A nanobody against an immunity protein 63 domain

The target is an immunity protein 63 domain-containing protein from Eubacteriales. Its site spans a largely hydrophobic helical surface and neighbouring strands and loops bearing charged side chains.

Target sequence: MEVKILETDELKNEMECQINSVLPDLSLNNINFSIGTDNSPEGIYIYMQNDMYHYVITEKGKVCIHRQINTEEEVLWIILNEILFQVALDYAIQNRIPGKDFRRKLFEKEIELFSKFGVNFGRRKDEEINEILKRRPYNDK

Starting nanobody: QVQLVESGGGLVQVGGSLRLSCVVSGSRFYRSDVGWYRQAPGKRREMVADIDPLYEIKYAGSVKGRFTISRDNAKKTSYLQMNNVKPEDTGVYYCRLKYRTEYWGQGTQVTVSS

The predicted pose of the binder on its target:
């Protein structure tokens, strides 16, 4: 069965629906569902063009990141990484343990949040975190 | 599109306190390093304090124990609390925001008088 590639506004609605079914209060307002190019306003752009999804970040009038994406699942992954970081960060600030690496609560919460969207998302986030910790282990005071 | 506006500078007596603010407009504040730099006349701009998205903080040795950097992601604002100021703290204080590229504010003058 061939997977349908959604137009940009259909993609936005689908992502909002999937995300809000799990975490109803999340907003995608930080993401522009429109084409992003050099000289576009600074921000994050997600759009469909030429039967592909695109993820673009602009800074100082230049495209700094441009990824082509084949699946809605990967688009969802990218969006969740953008919006759940702030949620996990707020949690970590409110639950900081004196004398412990701040990242302990942040990473714990990220894994929890991504797991709500599927076991594979939770596992993927955990694997990313483990790679980070190999390079920079927790540093408790 | 991204703008950094420093405020809170002015005249302060030796041993006094001053709080600087940097309000950022634009996206990505919560993923960015935010820091404070200063430049005295005839000198290079030097780092004073930096706080990254994970709240890792660095201070210049000359201000450690006297200055405190903080950030409020909801308000897209960084603060520099300057306590027990010394004459050598005189200079223009600049806010710096960095994710992939860096942005600078226009600066706010701090003058420490005896």
């Amino acid at each position: 069965m061939e997977v349908k590639i959604l137009e940009t506004d259909e993609l936005k609605n689908e992502m909002e629906c999937q995300i809000n079914s799990v975490l109803p209060d999340l907003s995608l307002n930080n993401i522009n569902f429109s084409i992003g190019t050099d000289n576009s306003p600074e921000g994050i752009y997600i759009y469909m063009q030429n039967d592909m999804y695109h993820y673009v970040i602009t800074e100082k009038g230049k495209v700094c990141i441009h990824r082509q994406i084949n699946t809605e699942e990967e688009v969802l992954w990218i969006i969740l990484n953008e919006i759940l970081f702030q949620v996990a960060l707020d949690y970590a600030i409110q639950n900081r343990i004196p004398g412990k690496d701040f990242r302990r609560k942040l990473f714990e919460k990220e894994i929890e949040l991504f797991s709500k969207f599927g076991v594979n998302f939770g596992r993927r986030k955990d694997e990313e975190i483990n790679e980070i910790l190999k390079r920079r282990p927790y540093n408790d005071k | 599109q991204v703008q950094l506006v420093e405020s809170g500078g002015g005249l302060v007596q030796v041993g006094g306190s001053l709080r600087l603010s940097c309000v950022v407009s634009g996206s990505r504040f919560y993923r960015s390093d935010v820091g404070w730099y200063r430049q005295a006349p005839g000198k290079r701009r030097e780092m004073v304090a930096d706080i990254d998205p994970l709240y890792e903080i660095k201070y210049a040795g000359s201000v450690k124990g006297r200055f405190t950097i903080s950030r409020d992601n909801a308000k897209k604002t960084s603060y520099l609390q300057m306590n027990n100021v010394k004459p050598e703290d005189t200079g223009v204080y600049y806010c710096r925001l960095k994710y992939r590229t860096e942005y600078w504010g226009q600066g706010t003058q701090v003058t420490v008088s005896s």

Numbering is sequential along each chain rather than by an antibody scheme. All structures and binding effects here are computed, not measured. Each step mutates the running best, initially the starting nanobody.

1. Q: Is Y55→V expected to increase affinity? A: No, a decrease is expected. The CDR2 tyrosine rests against target L89, I93 and F102, and with valine no reliable pose emerges. The short side chain probably cannot reach this hydrophobic patch.

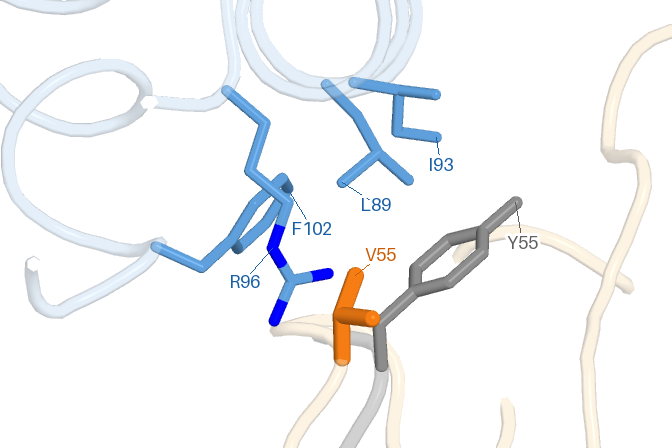
Y55→V near target L89, I93, R96 and F102, with the old side chain gray, the new orange and target residues blue. Dashes in these pictures mark polar contacts in a single prediction; the text follows the consensus of the predictions, so the two can differ.

2. Q: Would R28→M + Y30→L + T101→S give us a better binder? A: No, a worse one is predicted. In CDR1, R28 contacts target I44 and salt-bridges E82, while Y30 lies on target F85 and Q86. CDR3's T101 hydrogen-bonds target E59. The variant's placement is uncertain, and blame cannot be divided.

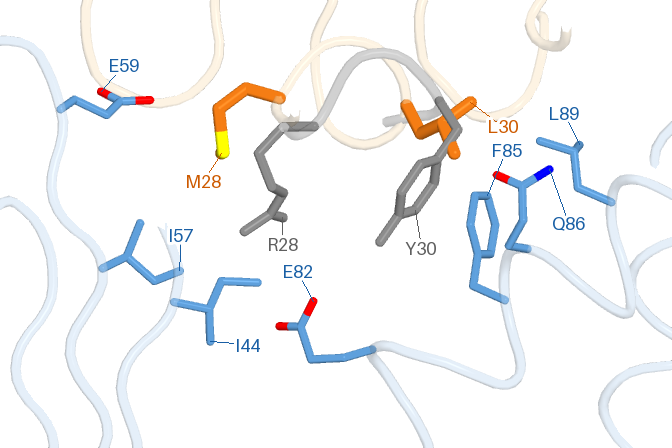
Y30→L and R28→M near target I44, E82, F85 and Q86.

3. Q: How should Y30→H + R100→G + Y103→R compare with the running best? A: Binding is predicted to suffer, with no dependable pose. Besides changing CDR1, this removes CDR3 side chains that contact target E59 and I65 (from R100) and E42 and K60 (from Y103). Any of these losses could matter.

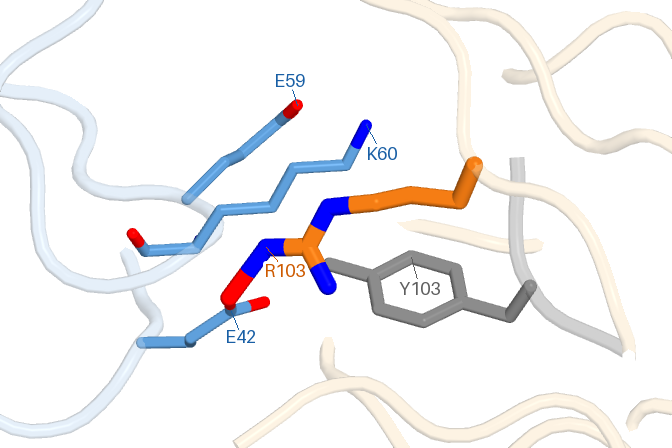
Y103→R near target E42, E59 and K60.

4. Q: True or false: R28→S would cost some binding? A: True, a loss is predicted, and the pose becomes uncertain. Serine is probably too small to replace arginine's packing on target I44, and it has no charge to pair with E82.

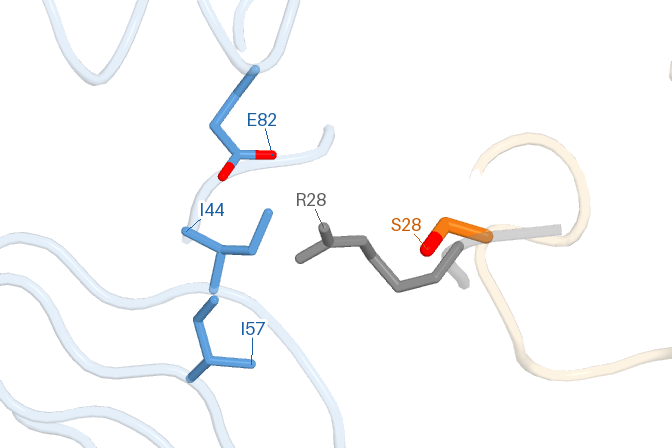
R28→S near target I44, I57 and E82.

5. Q: Is R28→H + P53→L + E56→H a downgrade? A: No, a predicted lateral move, so we keep the starting design. H28 hydrogen-bonds the backbone of target T58, and L53 settles on target F85. Those gains may offset the lost salt bridges from binder 28 and 56 to target E82 and R136.

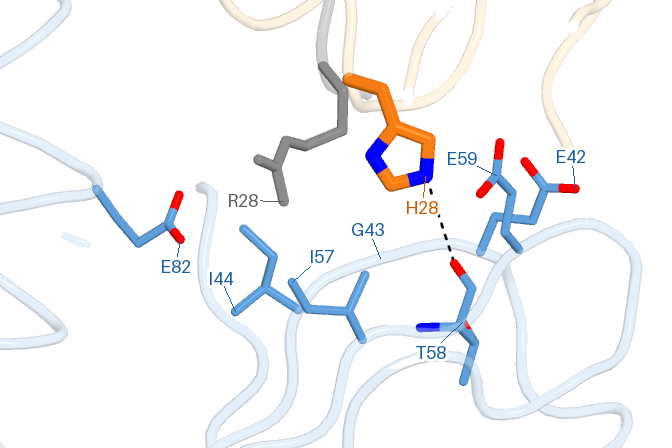
R28→H near target I44, T58 and E82.

6. Q: Is T101→S expected to increase affinity? A: Yes, an increase is expected, and it is carried forward. Serine keeps threonine's hydrogen bonding to target E59 and now also packs against it, perhaps because shedding a methyl allows a closer approach. Other contacts lapse, including binder R31's salt bridge to target E82, so the explanation is incomplete.

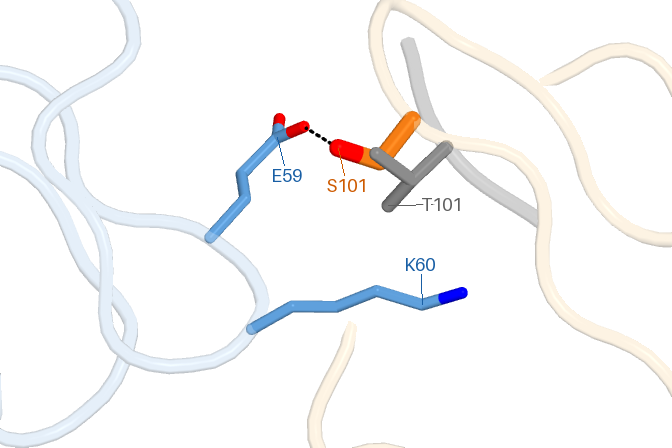
T101→S beside target E59 and K60.

7. Q: Would P53→L + Y55→K give us a better binder? A: No, a far worse one is predicted, without a trustworthy pose. P53 only grazes target L89, but Y55 covers target I93 and F102. Lysine may suit that patch poorly, especially near positive target R96, though neither mutation is isolated.

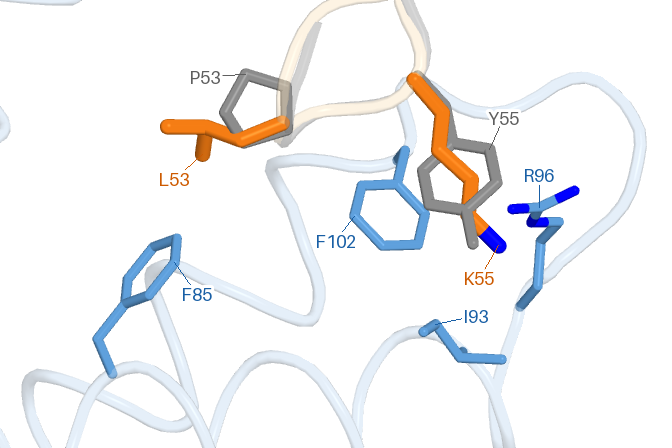
Y55→K and P53→L, laid onto the earlier pose, near target F85, I93, R96 and F102.

8. Q: How should L54→F + Y55→D + R100→N compare with the running best? A: Binding is predicted to be comparable, and none is kept. F54 extends leucine's packing on target F85 and R103 to L106 and F107. D55 trades hydrophobic contact for a salt bridge with target R96, and N100 leaves target I65 for E59 and C64. Gains and losses apparently cancel.

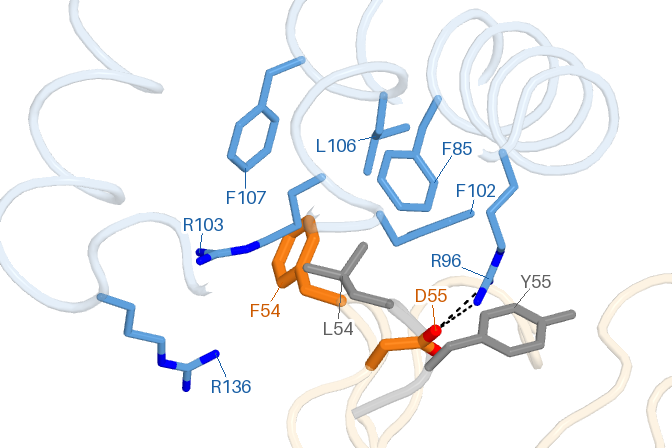
L54→F and Y55→D near target F85, R96, L106 and F107.

9. Q: True or false: L54→W + E56→Y + Y103→Q would cost some binding? A: True, a large loss is predicted, with no reliable pose. Tryptophan may crowd target F85 and R103, Y56 cannot salt-bridge target R136, and Q103 lacks the ring that lay on target K60. These effects cannot be separated.

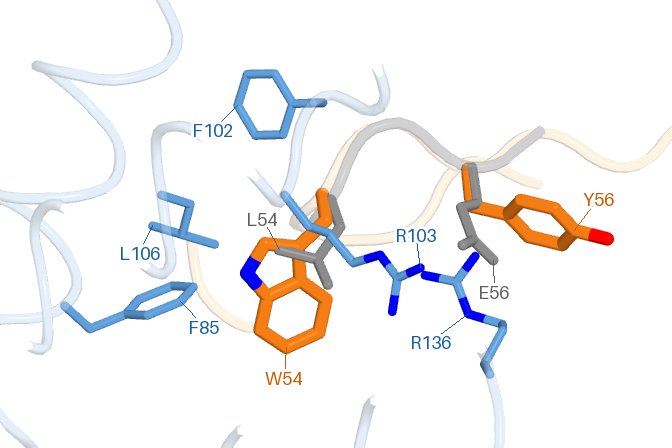
L54→W and E56→Y, laid onto the earlier pose, near target F85, R103 and R136.

10. Q: Is R100→Y a downgrade? A: No, a large predicted upgrade, and the new running best. Arginine packed only on target I65. Tyrosine spreads across target I57, E59, C64 and I65, and its backbone hydrogen-bonds E59. A broad ring seems to suit this partly hydrophobic strand surface.

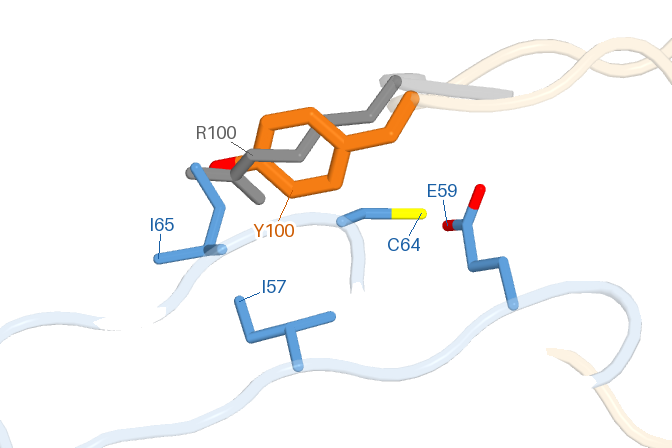
R100→Y against target I57, E59, C64 and I65.

11. Q: Is R28→L expected to increase affinity? A: No, a decrease is expected. Leucine keeps contact with target I44 and adds E42 and E59, but gives up the E82 salt bridge. Binder S101 and Y103 also lose hydrogen bonds to target E59 and E42, suggesting that the change disturbs CDR3.

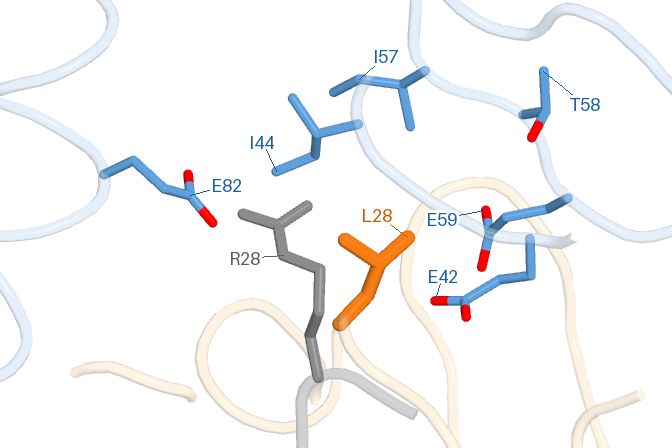
R28→L near target E42, I44, E59 and E82.

12. Q: Would Y55→A give us a better binder? A: No, a worse one is predicted. Tyrosine now lies against target I93, R96 and F102, whereas alanine makes no lasting contact. As with valine, reach seems to be the problem.

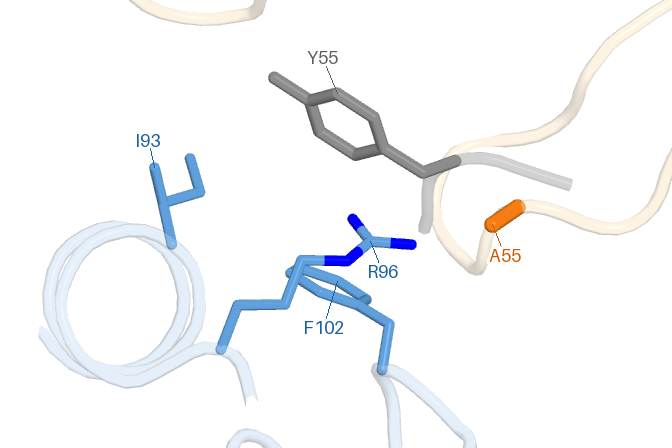
Y55→A near target I93, R96 and F102.

13. Q: How should L54→I + E56→G compare with the running best? A: Comparable binding is predicted, and the running best stands. I54 holds target F85, reaches I132 and hydrogen-bonds R103 through its backbone, while G56 forfeits the salt bridge to target R136. Binder Y55 shifts from target I93 and F102 to I132, so CDR2 appears to find an equivalent seat.

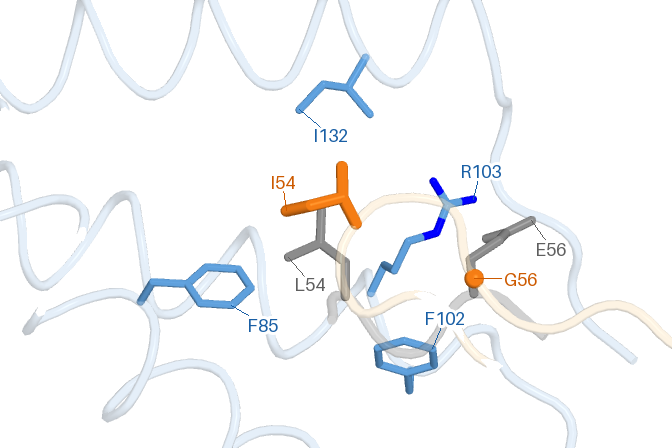
L54→I and E56→G near target F85, R103 and I132, with the old binder laid onto the new pose.

14. Q: True or false: R28→Y + Y55→Q would cost some binding? A: True, a loss is predicted. Y28 exchanges the salt bridge with target E82 for packing and hydrogen bonds at G43 and I44. Q55 retains target F102 but loses I93 and R96. Either change could be responsible.

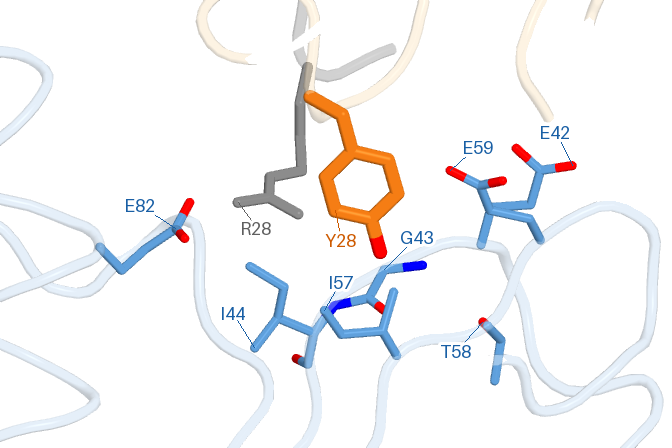
R28→Y near target G43, I44, E59 and E82.

15. Q: Is Y55→L a downgrade? A: No, essentially a lateral move in the prediction, and tyrosine stays. Leucine likewise drops target I93 and R96 and keeps F102. A sufficiently long hydrophobic side chain may be enough here.

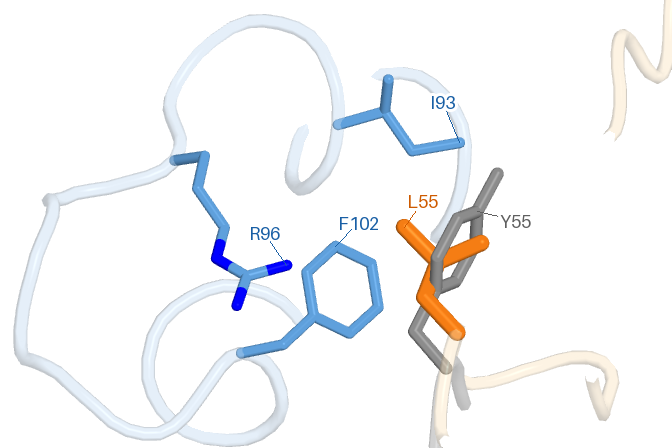
Y55→L near target I93, R96 and F102.

16. Q: Is S32→K + Y55→F expected to increase affinity? A: Yes, an increase is expected, and both are kept. CDR1's S32 had no stable contact, whereas lysine salt-bridges target E42. Phenylalanine preserves the packing on target I93, R96 and F102 without the hydroxyl. The new charge pair plausibly helps, but is not tested alone.

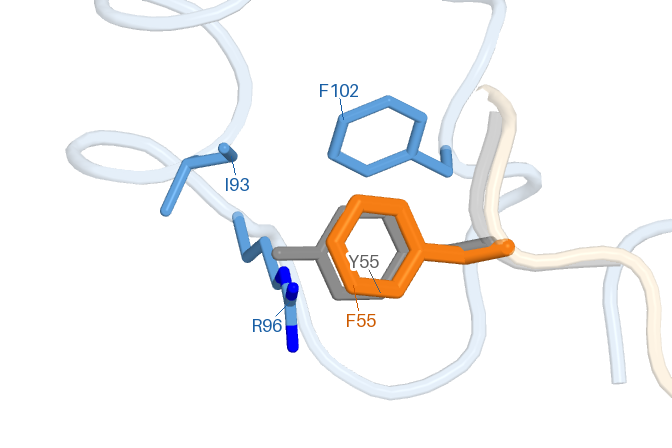
Y55→F against target I93, R96 and F102.

17. Q: Would R28→F + P53→K + E56→D give us a better binder? A: Yes, a better one is predicted, and all three are kept. F28 gives up the salt bridge to target E82 but lies across target N30, G43 and I44. K53 merely brushes target F85 and L89, and D56 preserves the salt bridge to target R136. The ring's packing may contribute, though no mutation can take sole credit.

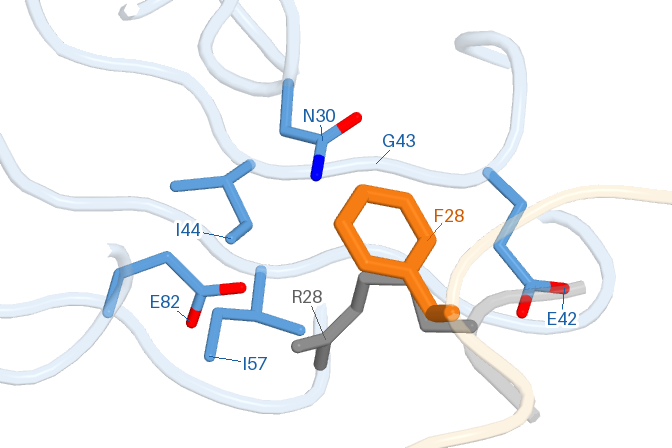
R28→F near target N30, G43, I44 and E82.

The overall best carries R28→F + S32→K + P53→K + Y55→F + E56→D + R100→Y + T101→S. It is predicted to bind far better than the start, with a confidently modelled interface.

Final nanobody: QVQLVESGGGLVQVGGSLRLSCVVSGSFFYRKDVGWYRQAPGKRREMVADIDKLFDIKYAGSVKGRFTISRDNAKKTSYLQMNNVKPEDTGVYYCRLKYYSEYWGQGTQVTVSS

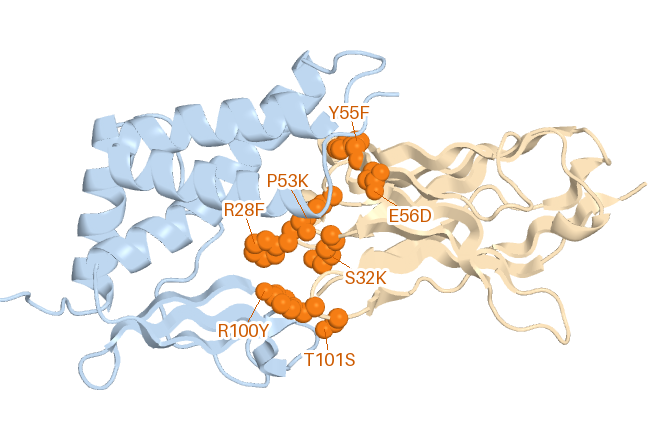
The final complex, with the target pale blue, the binder pale orange and side chains that differ from the start as orange spheres.

What does this target want? On its strands, the predictions favor tyrosine at binder 100, covering target I57, C64 and I65, and a small hydroxyl side chain at binder 101 for target E59. Binder Y103 stays against target E42 and K60.

On the helices, they favor hydrophobic side chains: binder Y30 and L54 on target F85, and an aromatic ring or leucine at binder 55 against target F102. Around these, the best design pairs binder R31, K32 and D56 with target E82, E42 and R136 respectively, although two variants without the R136 bridge hold level.

The predictions argue against valine or alanine at binder 55, and serine or leucine at binder 28. Phenylalanine at 28 is supported only alongside other mutations, and lysine at 55 and tryptophan at 54 are suspect only in combination.